Nanobody variants against a DUF2922 domain-containing protein from Lactobacillales

The target was a DUF2922 domain-containing protein from Lactobacillales, with this sequence: MKKLQMIFKNGTGKKVTLTQRDCRDDLTAETVREVMAGVANLALIEKKGIAQYVEPVSAHYVETITTDLF

The starting binder was this nanobody, numbered sequentially rather than by an antibody scheme: QVQLVESGGGLVQAGGSLRLSCAASGSTDGIAVMGWYRQAPGKQRELVAAIGSSGKTKYADSVKGRFTISRGNAKNTVYLQMNSLSVEDTAVYYCAALKLLAGGDRGSYYFYWYWGQGTQVTVSS

Computed backbone of the complex, before any changes:
Amino acid sequence: MKKLQMIFKNGTGKKVTLTQRDCRDDLTAETVREVMAGVANLALIEKKGIAQYVEPVSAHYVETITTDLF
Amino acid sequence: QVQLVESGGGLVQAGGSLRLSCAASGSTDGIAVMGWYRQAPGKQRELVAAIGSSGKTKYADSVKGRFTISRGNAKNTVYLQMNSLSVEDTAVYYCAALKLLAGGDRGSYYFYWYWGQGTQVTVSS
Repeated sequence: MKKLQMIFKNGTGKKVTLTQRDCRDDLTAETVREVMAGVANLALIEKKGIAQYVEPVSAHYVETITTDLF
Repeated sequence: QVQLVESGGGLVQAGGSLRLSCAASGSTDGIAVMGWYRQAPGKQRELVAAIGSSGKTKYADSVKGRFTISRGNAKNTVYLQMNSLSVEDTAVYYCAALKLLAGGDRGSYYFYWYWGQGTQVTVSS
């Protein structure tokens, strides 16, 4: 099962991640950039006084495969 | 799951006022943002106003000074007071909620958007 990870810098320049599990596996880079820009432009999410999801950095699909050996 | 129920839409003359209400129910822990988006025929859905858990707000430029978003005494209710309405404000207004849940990874959150069914606002000249 693939999940989409979207990586941002927070207000201190450290990386933070938003992940969507139940998303299409064929989203384009353009669409993902638009989603990330929408989150950043809200500018309403803070943790311990630090603005989150401030600057989009990168995005990728992640898939974990577990193979049982016994 | 989160369910959002809007109310308060309708027909109003230009210059008039309406107040929209939205109540969230279900698994509401983790809601970080609630707000209102609108969609006029043939246009893309656009942000109108949103409020974060800290009480910080954001407005579209086109509604600043005329619209006010607020949170009700019930934590999961938001209101949109719409004053000085014009024909350009005619649209379906959708309540939206953004929910964040801590992921397994450090610094990672799952996010989910939830949408109401929409309430029609029609401004007549």

However plausible they look, all the structures and binding effects here were computed, not measured.

For the S108E/F111L variant, predicted affinity rose relative to the starting design. In the binder's CDR3, Ser108 had hydrogen-bonded to target Thr19. Glu108 kept that bond, added one to target Gln5 and lay against Thr17 and Thr19. Binder Leu111 kept the backbone bond to target Thr19 and the contact with Leu18, but gave up the phenylalanine's wider packing, including Met6. The longer glutamate may have helped, though the two effects were not separated. This variant became the parent sequence.

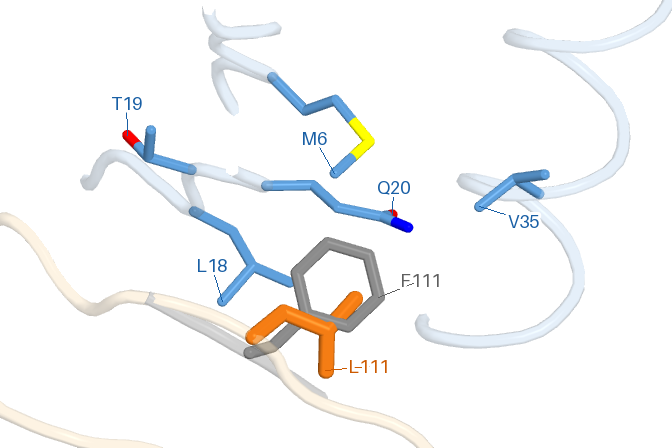
F111L is shown with the old side chain in gray, the new one in orange, and target Met6, Leu18, Thr19, Gln20 and Val35 in blue. Dashes in these pictures mark polar contacts in a single prediction; some don't hold up in repeat predictions, and the text doesn't count them.

The thing to know about A32Y/G107I is that it greatly weakened the modelled interaction. In CDR1, Tyr32 rested on target Ile45 and Lys47, where alanine had only grazed Ile45. In CDR3, Ile107 lost the glycine's backbone hydrogen bond to target Thr17. Perhaps added packing could not repay disturbed strand pairing.

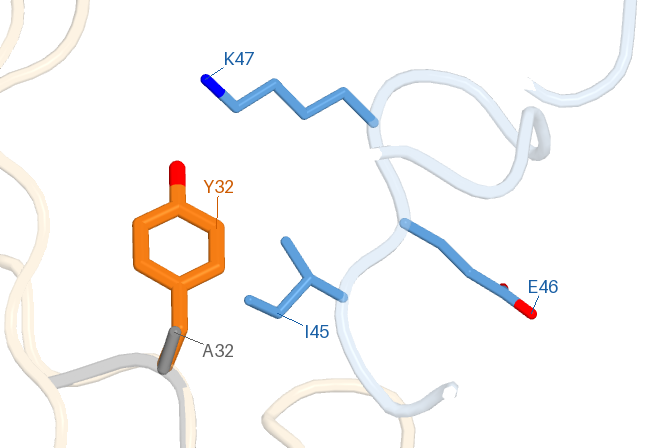
A32Y is shown beside target Ile45, Glu46 and Lys47.

When L100V was put into the binder, predicted affinity fell sharply. Leu100 in CDR3 had pressed against target Ile45, whereas valine only skimmed Leu18, Ile45 and Tyr53. Both side chains are hydrophobic, so the likely problem was reach.

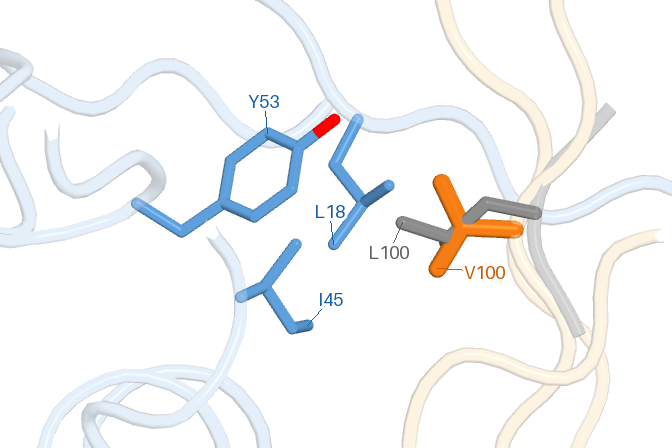
L100V appears with target Leu18, Ile45 and Tyr53.

With Y109L/Y110D introduced, binding was expected to weaken greatly. Binder Tyr109 had paired its backbone with target Thr17 and Thr19 and leaned on Lys47, while Tyr110 covered target Thr19 and Arg21. The variant could not be placed reliably, so we can only infer that the rings had helped seat the loop.

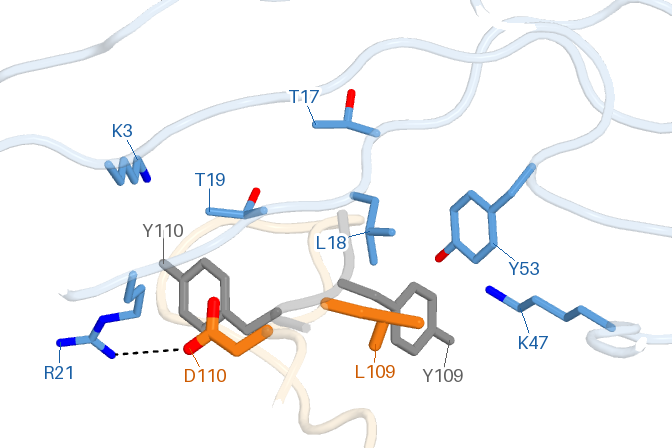
Y109L/Y110D is shown near target Thr17, Thr19, Arg21 and Lys47.

The I51L/T57F variant was predicted to leave the binder about as able to bind as the parent sequence. Both CDR2 positions merely brushed target Leu44 before and after, so the new side chains apparently had little to work with. The parent sequence stayed unchanged.

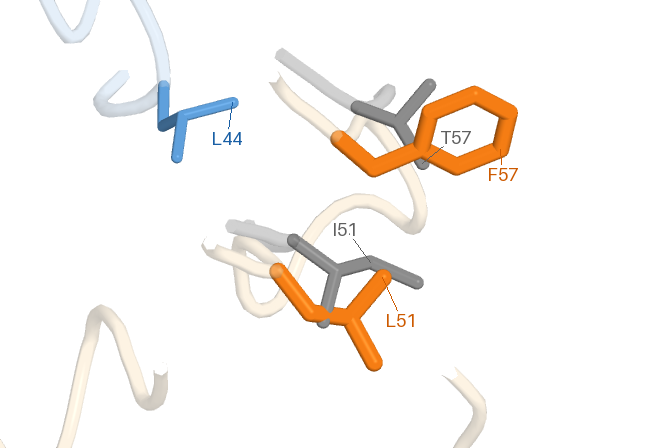
I51L/T57F appears beside target Leu44.

For the L98I variant, computed affinity rose. This CDR3 residue hardly met the target: leucine had grazed Leu42 and Ile45, and isoleucine grazed only Leu42. Elsewhere, binder Tyr112 gained a hydrogen bond to target Arg21 and Trp113 settled on target Val39, although Leu111 came away from target Leu18. The benefit was probably indirect, through the shape of the loop. Ile98 was carried forward.

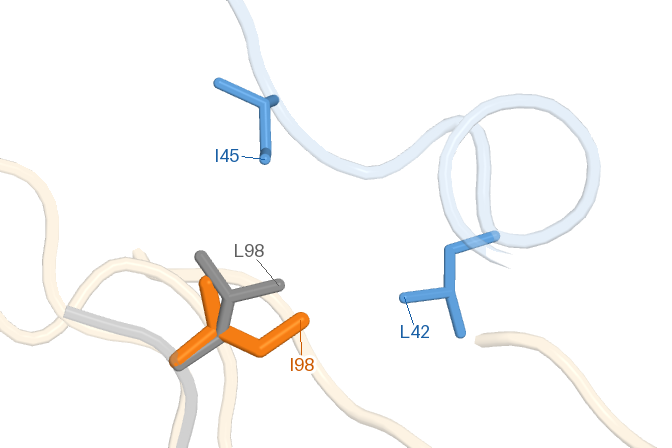
L98I is shown with target Leu42 and Ile45.

What A32E/G107D did was strengthen the predicted interaction. Binder Glu32 formed a salt bridge with target Lys47, which alanine could not offer. Binder Asp107 kept the glycine's backbone bond to target Thr17, and added a salt bridge with Lys14 and packing against Val16. Matching acids to lysines plausibly explained the gain, and both substitutions joined the parent sequence.

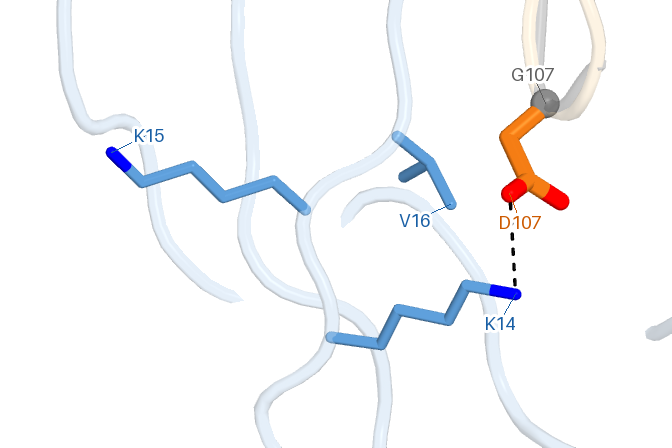
G107D appears with target Lys14, Lys15 and Val16.

When G52W/Y109W went into the binder, predicted affinity dropped steeply, and no dependable bound arrangement emerged. Binder Gly52 had sat just beside target Leu44, and Tyr109 had lain along the target strand against Lys47. Tryptophan might have crowded either site.

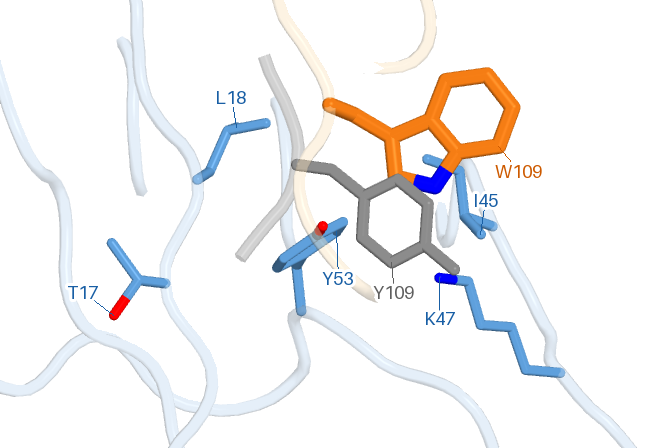
Y109W is shown among target Thr17, Leu18, Ile45, Lys47 and Tyr53.

Once I98F/E108N was introduced, binding was expected to be much weaker. Binder Phe98 made fuller contact with target Leu42, but Trp113 left target Val39. Binder Asn108 still hydrogen-bonded to target Thr19, though it no longer packed there. The bulky ring may have rearranged CDR3, or the shorter amide may have fitted less well.

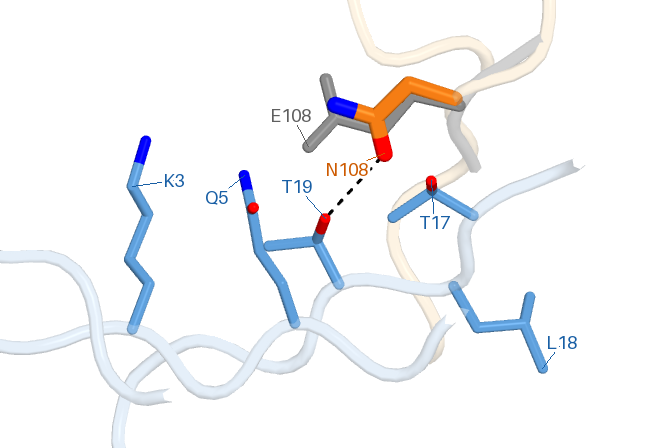
E108N appears near target Gln5, Thr17 and Thr19.

The E108Q/Y109I variant was predicted to be far less able to bind. Binder Gln108 lost the hydrogen bond to target Thr19. Binder Ile109 traded target Lys47 for Leu18, and both it and Asp107 lost their backbone bonds to target Thr17. The strand pairing seemed to have partly unzipped.

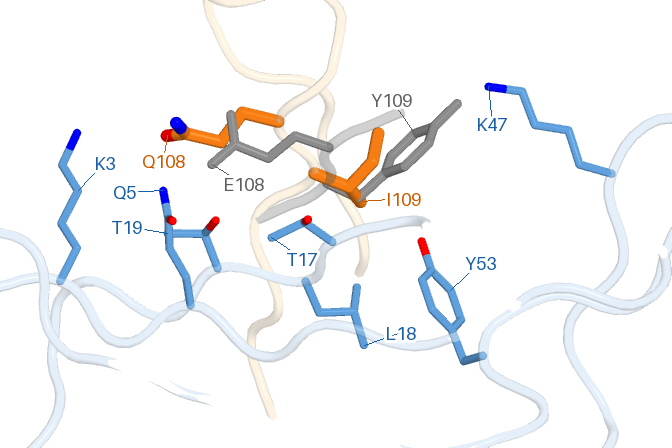
E108Q/Y109I is shown with target Thr17, Leu18, Thr19 and Lys47.

For the K58V/L111D variant, modelled affinity fell relative to the parent sequence, and the binder shifted. Val58 touched target Leu42 and Leu44 but lacked the lysine's hydrogen bond to the Asn41 backbone. Binder Asp111 left target Leu18 and Gln20 for a salt bridge with Lys47 and a hydrogen bond to Tyr53, while binder Lys56 lost its salt bridge with target Glu46. The new polar contacts apparently did not replace the old fit.

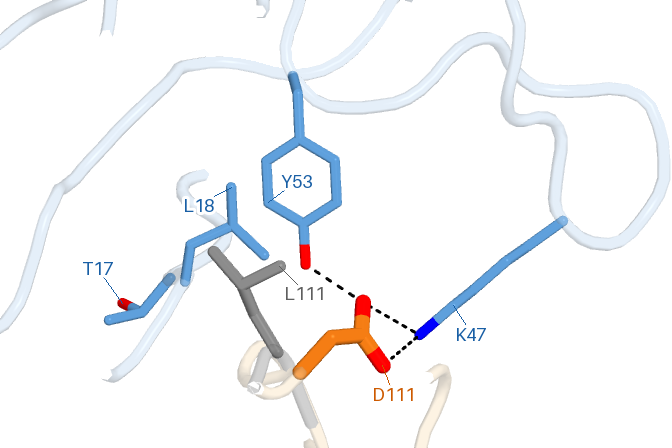
L111D appears with target Thr17, Leu18, Lys47 and Tyr53, with the old binder laid onto the new pose.

The thing to know about G52I is that it severely weakened the computed interaction. Isoleucine packed against target Leu44, which glycine had scarcely reached, but binder Val33 lost its own hold on that leucine. Binder Leu100 and Tyr112 also let go of target Leu18 and Arg21, respectively. This suggested that a bulky side chain here pushed the partners out of alignment.

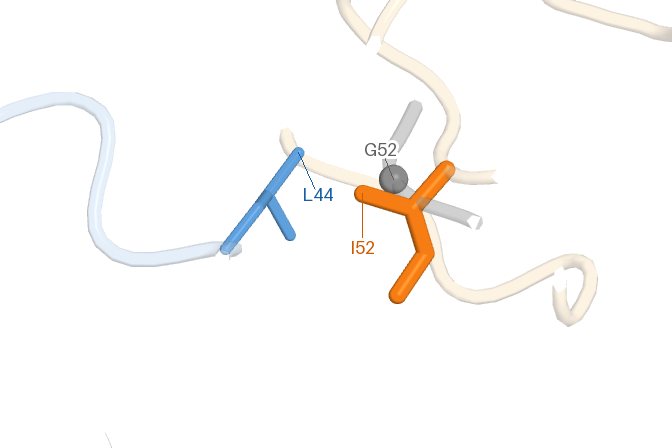
G52I is shown beside target Leu44.

When E108Q/Y110Q was put into the binder, predicted affinity fell a long way. Gln108 kept contact with target Thr17, and Gln110 with target Arg21, but both lost Thr19. Binder Tyr112 also lost its bond to Arg21. Uncovering the threonine may have been part of the cost.

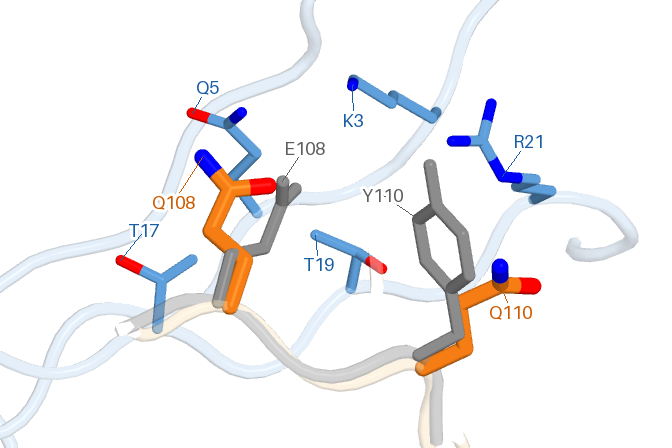
E108Q/Y110Q appears with target Thr17, Thr19 and Arg21.

With I98M/L111T introduced, binding was expected to weaken. Binder Thr111 retained the leucine's contacts. Met98 reached target Leu18 and Ile45, while binder Leu100 lost target Leu18 and Tyr53, and Tyr112 lost target Arg21. Methionine may have competed with Leu100 for one patch, although the more polar threonine could also have contributed.

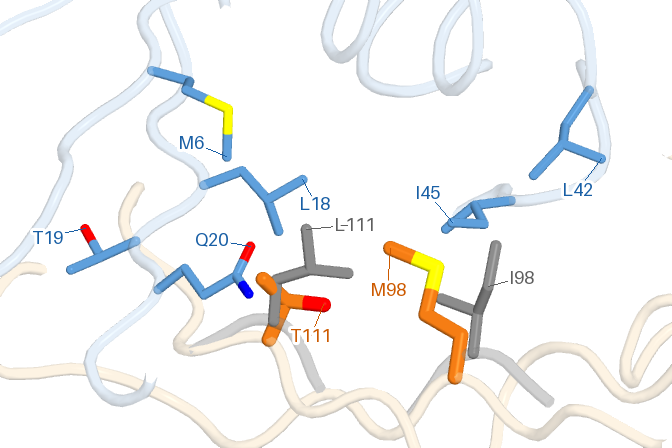
I98M/L111T is shown near target Leu18, Gln20, Leu42 and Ile45.

The G52F variant was predicted to leave the binder much less able to bind. No trustworthy placement was found, so there were no new contacts to interpret. Still, the result agreed with the isoleucine and tryptophan variants in suggesting little room beside target Leu44.

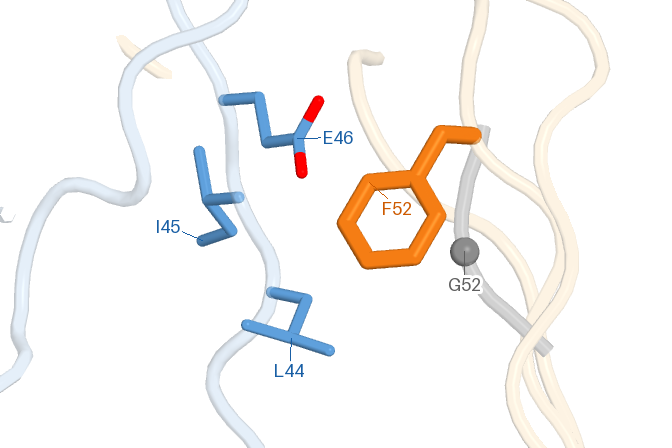
G52F appears with target Leu44, Ile45 and Glu46.

For the E108D variant, computed affinity declined. Aspartate kept the negative charge and the contact with target Thr17, but lost both the packing and the hydrogen bond at Thr19. Since the only difference was one methylene, length seemed to matter here, beyond charge.

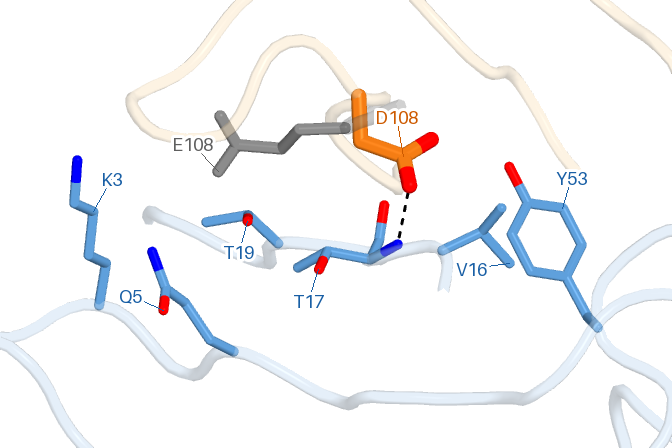
E108D is shown near target Lys3, Gln5, Thr17 and Thr19.

What E32G/L111F did was weaken the modelled interaction. Gly32 gave up the salt bridge with target Lys47. Binder Phe111 reached target Met6 and Val39 as well as Leu18, while binder Leu100 slipped off Leu18 and Tyr53. Either the missing charge or the larger ring could have been responsible.

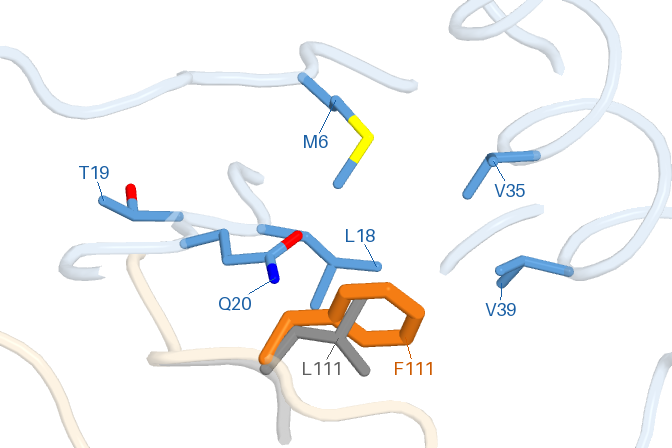
L111F appears among target Met6, Leu18, Gln20 and Val39.

When D107L/Y110F went into the binder, predicted affinity fell sharply. Leu107 preserved the contacts with target Val16 and Thr17 but could not form the salt bridge with Lys14. Binder Phe110 packed as tyrosine had, and Trp113 lost target Val39. The lost charge was a plausible cause, though the missing hydroxyl was not tested alone.

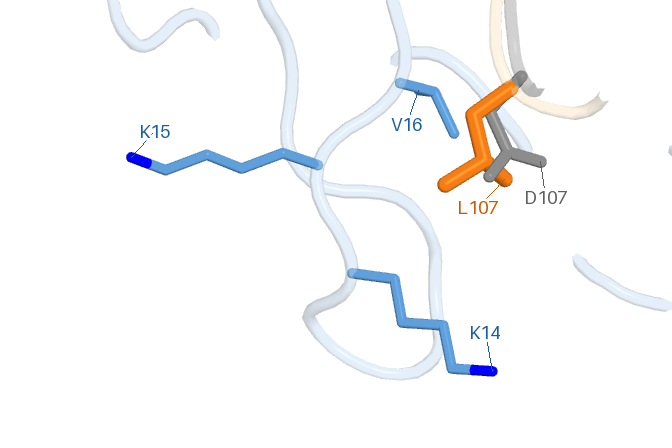
D107L is shown with target Lys14, Lys15 and Val16.

The best design overall carried A32E/L98I/G107D/S108E/F111L. It had a confidently modelled interface and was predicted to bind far better than the start. Its sequence was: QVQLVESGGGLVQAGGSLRLSCAASGSTDGIEVMGWYRQAPGKQRELVAAIGSSGKTKYADSVKGRFTISRGNAKNTVYLQMNSLSVEDTAVYYCAAIKLLAGGDRDEYYLYWYWGQGTQVTVSS

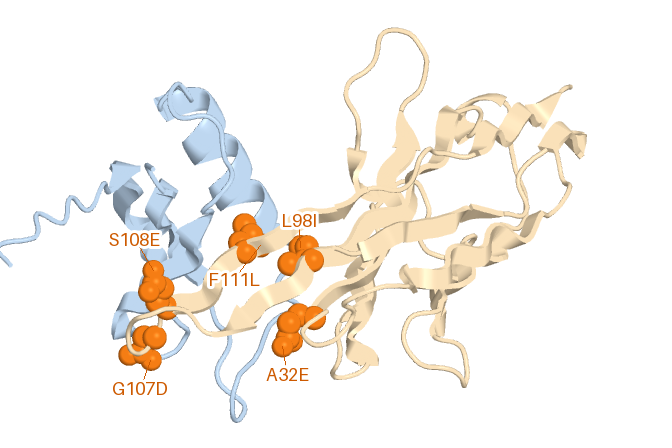
The whole final complex is shown with the target in pale blue, the binder in pale orange, and the side chains that differ from the start as orange spheres.

So what did this target want? The predictions favored a CDR3 that paired with the target strand at Thr17 and Thr19, through the backbones of binder residues 107, 109 and 111. Along that stretch, they favored a glutamate at 108 long enough to engage Thr19, tyrosines at 109 and 110 against target Lys47 and Arg21, and leucine at 111 against target Leu18. Acids at binder positions 32 and 107 matched target Lys47 and Lys14. Most of these preferences rested on paired substitutions, so their individual weights remained uncertain.

Single substitutions gave firmer support to binder Glu108, to Leu100 reaching the target's hydrophobic patch around Ile45, to Ile98 at the edge of the contact, and to Gly52 leaving room for target Leu44. The predictions argued against bulk at 52, shorter side chains at 100 or 108, and new contacts that came at the expense of the strand pairing or a neighbor's packing.